Nanobody variants against the single-strand DNA-binding protein of Rhodothermus profundi

The most distinctive feature of this site is a loop tryptophan on the target, a broad aromatic surface beside a strand edge rich in greasy side chains. The target is the single-strand DNA-binding protein from Rhodothermus profundi, and the binder is a nanobody. Every structure and every better-or-worse call below comes from computation; none has been checked by experiment.

Target sequence: MGQEHLQRTVNQVILLGRLAVLPERMSEEKGLPVCRMQLVTEEWTHDAAGALTTRTEHHVLQAEGALADFCLQRLVPGQQLYIEGVLRRNEQAAHGQPWPVVVHVQKLLVASWKTDIEAEDREPQ
Starting binder sequence: QVQLQESGGGLVQAGGSLRLSCAASGGTSNIFQMAWFRQAPGKAREFAAGIRVPIGVTDYEDSVKGRFTISRDNAKNTMYLQMNSLKPEDTAVYYCAAFLWPPDGVGLLTRDDYYWGKGTQVTVSS

Modelled complex:
């Protein structure tokens, strides 16, 4: 008869932030590389007294396969990253793991304005 | 393939205003960021203002902050640069540039990944 129909839901995360540390290989070693990253975002906010201050959030990102290889080979701390992904519960988060929810990365772009253009105007190797 | 057409350049007295436009056509659904670069006589092309299209985040070169405003009309795929309080040192050819998402959604920005317009001359007389 008809096909089964999933009810429409949305699970999407968008982040723009800076890579805090080198990507860490989380290897299950069984066919797909896995890496973990920490992305830092900052925003202006107000404290209880109404003074302007900043809020810093640390996000645990996880990438798999070719994307994990790219991250492990090419990313360095301090790079600004644009991330699209989905929230996933870390099913191994029981028993002392500090991150029960991670962002599973679907798209990643190293975002820059000036540095990439200035590098392109320089002599090639 | 994305094509970019600048307009709105011209001659203006110091203290005046101009509004530049950059119309994008041809496969524009994948634009990640757009920017204005400028090249003054005898100088390298340099970033002036930019917008990251999916999230609307803007950024400016320090020398134009508070005087220039970048915006985008998503329905028309047109980016604008409102330039106020113009100075003779703003004299340059202004280029529109667009960066598209890589096909696999992963990448580093390089010069070869930008599409460029032909540029529009802005001349600010003292």

Numbering runs sequentially along each chain as shown, not by an antibody scheme. The tryptophan is Trp113 of the target. In the starting model, binder residues Gln33, Ala35, Phe47, Arg52 and Asp59 surround it. Binder Phe32, Ile55 and Trp101 lie against target Tyr82, and Phe32, Phe99, Trp101 and Pro102 cover target Leu109. Further along the third binder loop (CDR3), Gly105 and Gly107 pair backbone to backbone with the target strand at Leu108 and Val110, while Val106 and Leu108 reach target Leu67, Phe70 and Val110. This is the first working design.

Variant 1. The substitution is R52E, in the second binder loop (CDR2). Arg52 lies against target Leu16 and Trp113 and hydrogen-bonds to target Gln80. The calculation strongly disfavors the change, and the working design stands. The model finds no placement it trusts, so new contacts cannot be read. A likely reason is the reversal of charge, which removes the arginine that served both Gln80 and the tryptophan.

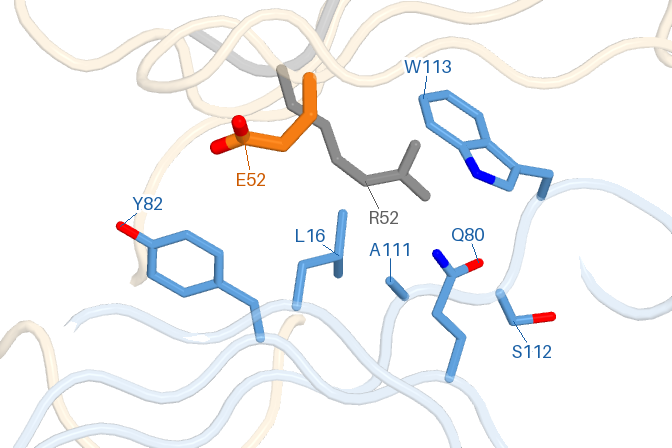
R52E with the old side chain in gray, the new one in orange and target residues, including Gln80 and Trp113, in blue. Only one of the repeated predictions is pictured each time, with dashes for its possible hydrogen bonds; the discussion ignores those that don't recur across predictions.

Variant 2. The substitution is Y114F, near the end of CDR3, where Tyr114 makes only light contact with target Ser112 and Trp113. It removes a single hydroxyl group. The variant ranks far lower and is not carried forward. No reliable placement emerges for Phe114. Losing the polar hydroxyl may matter here, though the light starting contacts do not explain so large a fall.

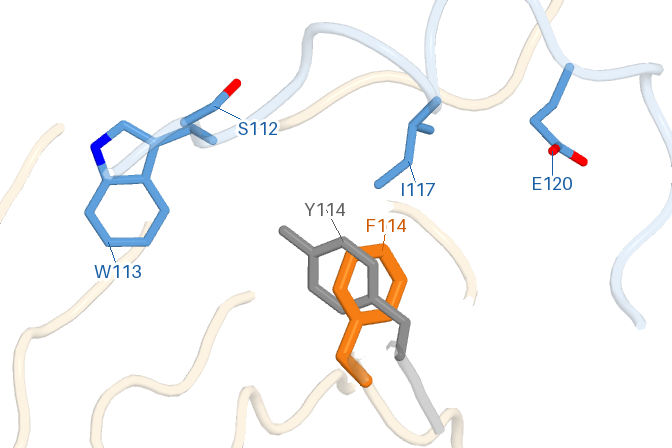
Y114F beside target Ser112, Trp113, Ile117 and Glu120.

Variant 3. Two substitutions come together: G50R in CDR2, where Gly50 just grazes target Trp113, and L109F in CDR3, where Leu109 lies against target Ser112. The pair is predicted to be strongly deleterious, and the working design is unchanged. Neither new side chain has a dependable position. Both are much larger than the residues they replace, so crowding is a plausible cause, but the two effects cannot be separated.

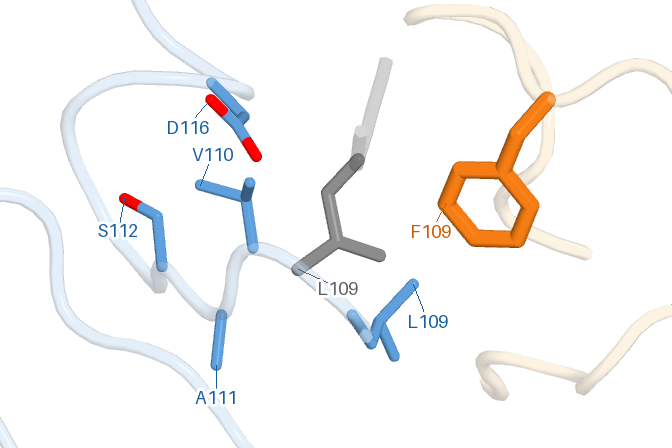
L109F laid onto the earlier design's pose, near target Leu109, Val110, Ala111, Ser112 and Asp116.

Variant 4. G107K and R111L are made together in CDR3. Gly107 pairs through its backbone with target Leu108 and Val110; Arg111 has slight contact with target Asp116. Predicted affinity falls sharply, and both substitutions are dropped. The model gives no trustworthy contacts for either residue. Lysine adds bulk and charge beside the strand, while leucine removes a positive charge near an acidic residue; either could contribute.

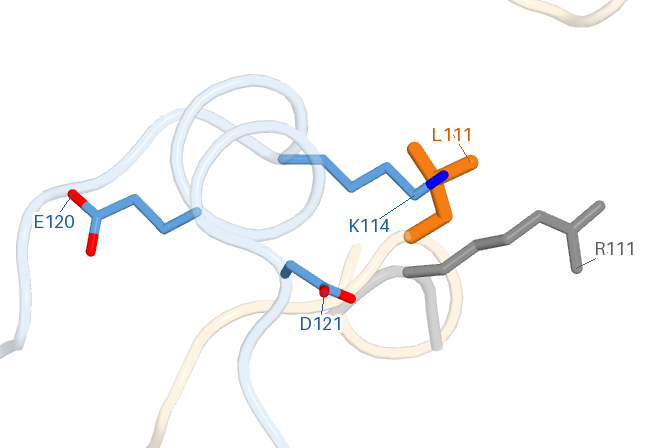
R111L near target Lys114, Glu120 and Asp121.

Variant 5. The substitution is G105F. Gly105 has no side chain to offer and pairs through its backbone with target Leu108. The calculation disfavors phenylalanine by a wide margin, so glycine stays. With no confident placement, the fate of the backbone pairing is unknown. The bulk of the aromatic ring is the likeliest problem.

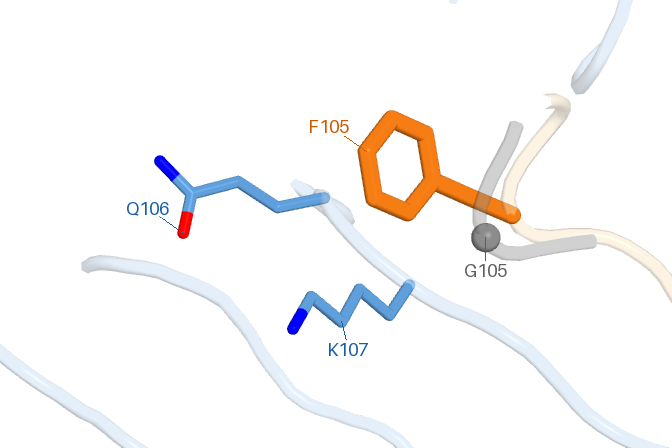
G105F beside target Gln106 and Lys107.

Variant 6. The substitution is V106Y. Val106 sits against target Leu67 and Phe70, on the greasy face of a helix. The variant is favored by the calculation and becomes the working design. Tyr106 keeps both contacts and adds target Ala66 and Leu108. Elsewhere, binder Trp101 now touches target Glu84, and binder Leu109 pairs backbone to backbone with target Val110. The larger aromatic side chain probably covers more of the greasy patch.

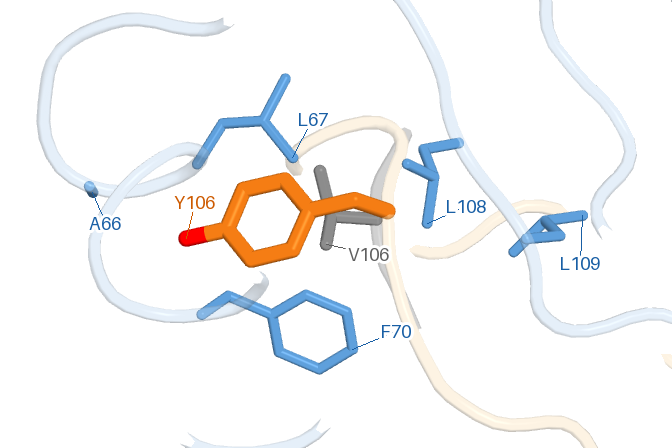
V106Y against target Ala66, Leu67, Phe70, Leu108 and Leu109.

Variant 7. The substitution is L109I. In the working design, binder Leu109 lies against target Leu109, Val110 and Ala111 and keeps its backbone pairing with Val110. The variant ranks higher and is carried forward. Ile109 retains the backbone pairing and the contact with Ala111, but its packing against target Leu109 and Val110 is no longer seen, and Trp101 loses Glu84. The contacts do not explain the gain.

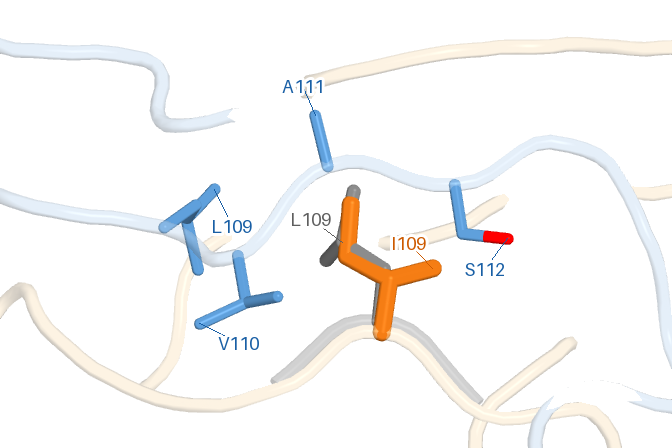
L109I beside target Leu109, Val110, Ala111 and Ser112.

Variant 8. F99L and I109L are combined. Phe99 covers target Leu109; Ile109 pairs with the backbone of target Val110 and touches Ala111. The second substitution restores the earlier leucine. The variant ranks lower, and the working design keeps Phe99 and Ile109. Leu99 has no lasting contact with the target, while binder Leu109 now meets target Leu109 but loses its backbone pairing. Gln33 also loses its hydrogen bond to the backbone of target Ser112, despite new contacts from Arg52 to Leu16 and from Glu61 to Lys114. Loss of the aromatic side chain at 99 may contribute, but the pair is not resolved.

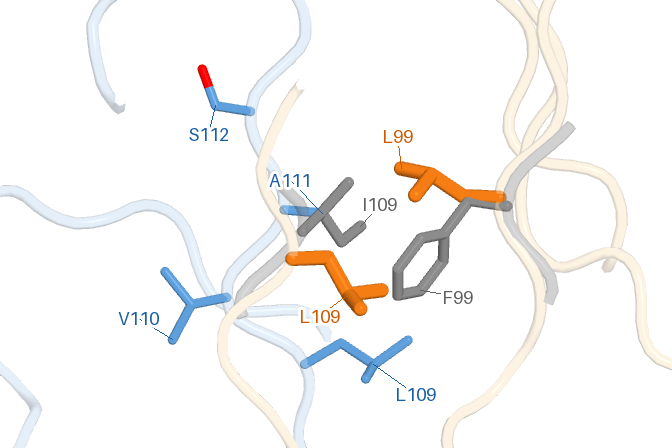
F99L and I109L near target Leu109, Val110, Ala111 and Ser112.

Variant 9. The substitution is Y106V, a return to the starting residue, now with Ile109 in place. Tyr106 covers target Ala66, Leu67, Phe70 and Leu108. Predicted affinity drops severely, and tyrosine stays. Val106 still reaches Leu67 and Phe70 but not the other two, while binder Leu108 gains target Arg74. The smaller side chain probably leaves part of the greasy patch uncovered.

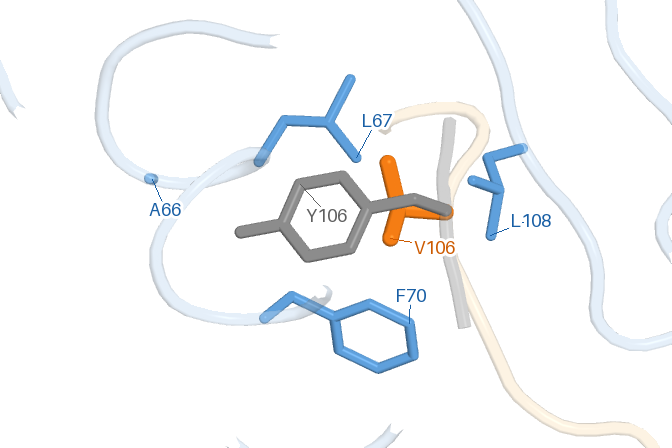
Y106V against target Ala66, Leu67, Phe70 and Leu108.

Variant 10. Q33L and G50Y are tried together. Gln33, in the first binder loop (CDR1), hydrogen-bonds to the backbone of target Ser112 and lies against Trp113; Gly50 only brushes Trp113. The pair is predicted to be highly deleterious and goes no further. The modelled placement is too uncertain to give contacts. Leucine cannot supply glutamine's side-chain hydrogen bond, and tyrosine adds bulk at 50, but the blame cannot be divided.

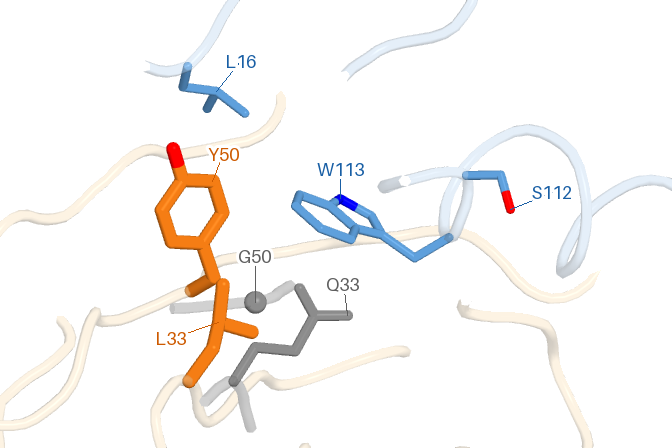
Q33L and G50Y near target Leu16, Ser112 and Trp113.

Variant 11. Y106K and G107S are adjacent substitutions. Tyr106 covers the greasy patch of Ala66, Leu67, Phe70 and Leu108, and Gly107 pairs through its backbone with target Leu108 and Val110. The calculation disfavors the pair heavily, leaving the working design as it was. Neither residue can be placed with confidence. A charged lysine seems poorly suited to a greasy patch; whether serine adds harm is not known.

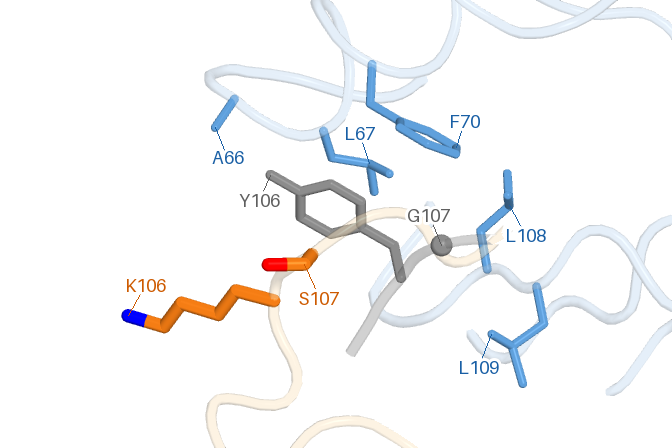
Y106K and G107S laid onto the earlier design's pose, near target Ala66, Leu67, Phe70, Leu108 and Leu109.

Variant 12. The substitution is G105M, at the glycine whose backbone pairs with target Leu108. It is predicted to be neutral, and the working design keeps glycine. Met105 preserves the backbone pairing and also touches target Lys107. That extra contact appears to bring no net benefit; a flexible, unbranched side chain may simply fit where phenylalanine does not.

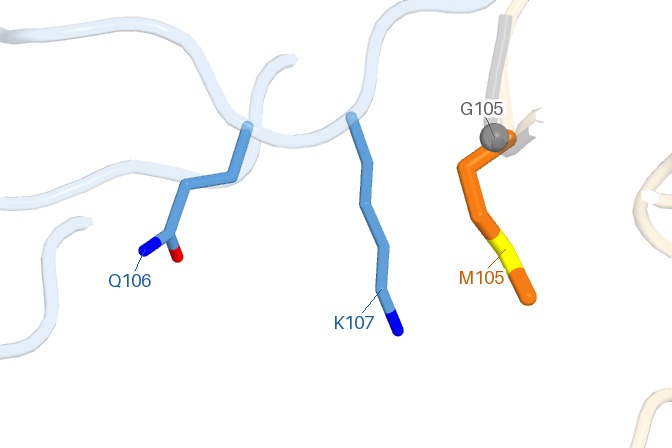
G105M beside target Gln106 and Lys107.

Variant 13. P54I and G105T come together. Pro54, in CDR2, lies against target Tyr82, and Gly105 again supplies its backbone pairing with Leu108. The variant ranks far lower, and neither substitution is kept. Ile54 has only faint contact with Tyr82, whereas Thr105 preserves the backbone pairing. The weakened contact at 54 may contribute, but threonine is not cleared, because neither substitution is tested alone.

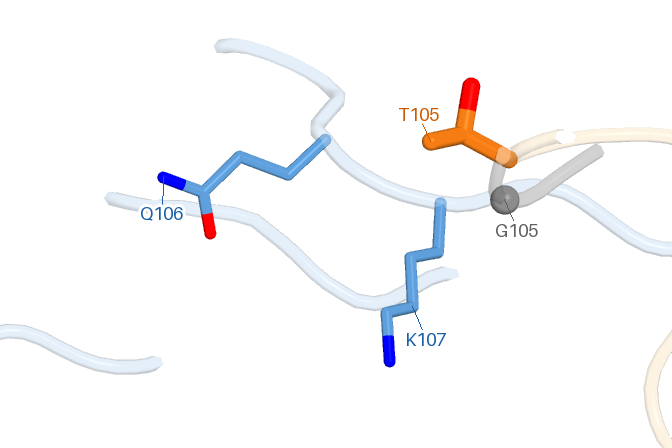
G105T beside target Gln106 and Lys107.

Variant 14. The substitution is Y106N, replacing the tyrosine that covers target Ala66, Leu67, Phe70 and Leu108. The calculation finds it strongly deleterious, and Tyr106 remains. No contacts can be assigned to Asn106 with confidence. Asparagine is both smaller and more polar, a poor match for greasy surroundings.

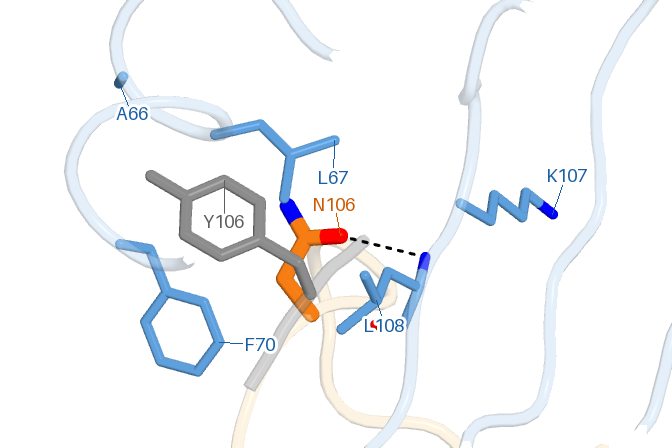
Y106N near target Ala66, Leu67, Phe70, Lys107 and Leu108.

Variant 15. The substitution is F32L, in CDR1, where Phe32 lies against target Tyr82 and Leu109. Predicted affinity falls steeply, so phenylalanine stays. Yet Leu32 touches the same two residues, and binder Ile109 even gains target Leu109. The contact list alone does not account for the fall; loss of the aromatic ring beside Tyr82 is a possible reason.

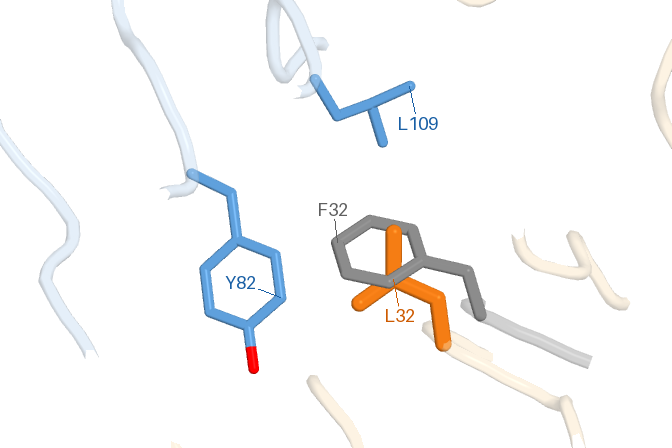
F32L beside target Tyr82 and Leu109.

Variant 16. W101F is joined with Y106V. Trp101 lies against target Tyr82, Lys107 and Leu109, and Tyr106 covers the greasy patch. The combination is disfavored, though less severely than Y106V alone, and is set aside. Phe101 keeps all three of tryptophan's contacts, while Val106 again loses Ala66 and Leu108. The smaller residue at 106 likely contributes, but the contacts do not explain why the drop is milder here.

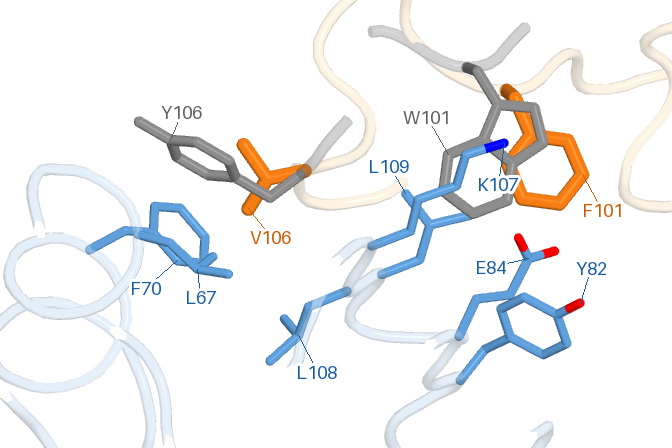
W101F and Y106V among target residues including Leu67, Phe70, Tyr82, Lys107 and Leu109.

Variant 17. L108I and T110R are made together in CDR3. Binder Leu108 lies against target Phe70 and Val110; Thr110 has no lasting contact. The pair is predicted to be beneficial and enters the working design. Ile108 keeps both of leucine's contacts, while Arg110 forms a salt bridge with target Glu118. The new pairing of opposite charges is a plausible source of the gain, but the share due to isoleucine is unknown.

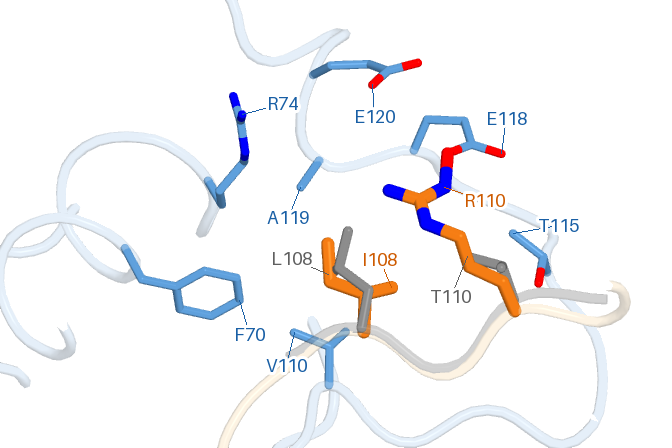
L108I and T110R near target Phe70, Val110, Thr115 and Glu118.

The best design overall is variant 17, which carries V106Y, L109I, L108I and T110R. It ranks far above the starting design, and its modelled interface is confident.

Final binder sequence: QVQLQESGGGLVQAGGSLRLSCAASGGTSNIFQMAWFRQAPGKAREFAAGIRVPIGVTDYEDSVKGRFTISRDNAKNTMYLQMNSLKPEDTAVYYCAAFLWPPDGYGIIRRDDYYWGKGTQVTVSS

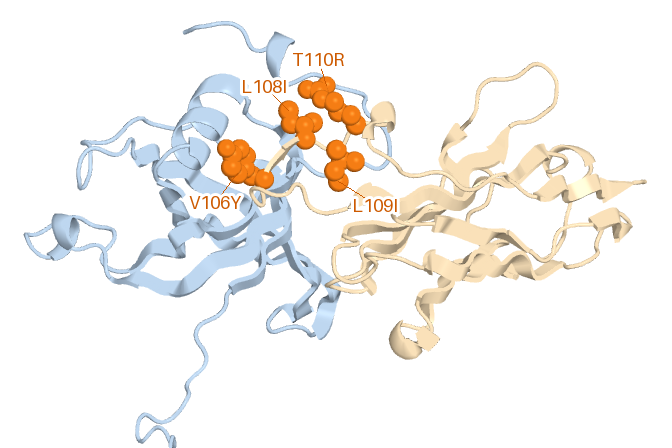
The whole final complex, with the target in pale blue, the binder in pale orange and the side chains that differ from the start as orange spheres.

What this target wants from a binder

The predictions favor a large aromatic residue at binder position 106, over target Ala66, Leu67, Phe70 and Leu108. Tyrosine ranks above valine and asparagine there, and lysine fares badly alongside a second change. They also favor phenylalanine at 32, facing target Tyr82 and Leu109; leucine makes the same contacts but ranks far lower. Phe99 and Trp101 cover the same region, though their replacements are tested only in company.

Around target Trp113, the predictions favor arginine rather than glutamate at 52 and tyrosine rather than phenylalanine at 114. Gln33 offers a side-chain hydrogen bond to the backbone of Ser112, but its value is not isolated.

Along the target strand, backbone pairing recurs at binder 105, 107 and 109. Position 105 accepts glycine or methionine about equally and disfavors phenylalanine; threonine remains unresolved. Isoleucine is favored over leucine at 109. Changes to Gly50 and Gly107 appear only in poorly ranked pairs, so keeping glycine is the cautious choice. At the edge of the site, arginine at 110 can meet target Glu118, a promising charge match whose benefit is not separated from that of isoleucine at 108.

What the predictions advise against is a reversed charge at 52, an aromatic ring at 105, and small or polar side chains at 106.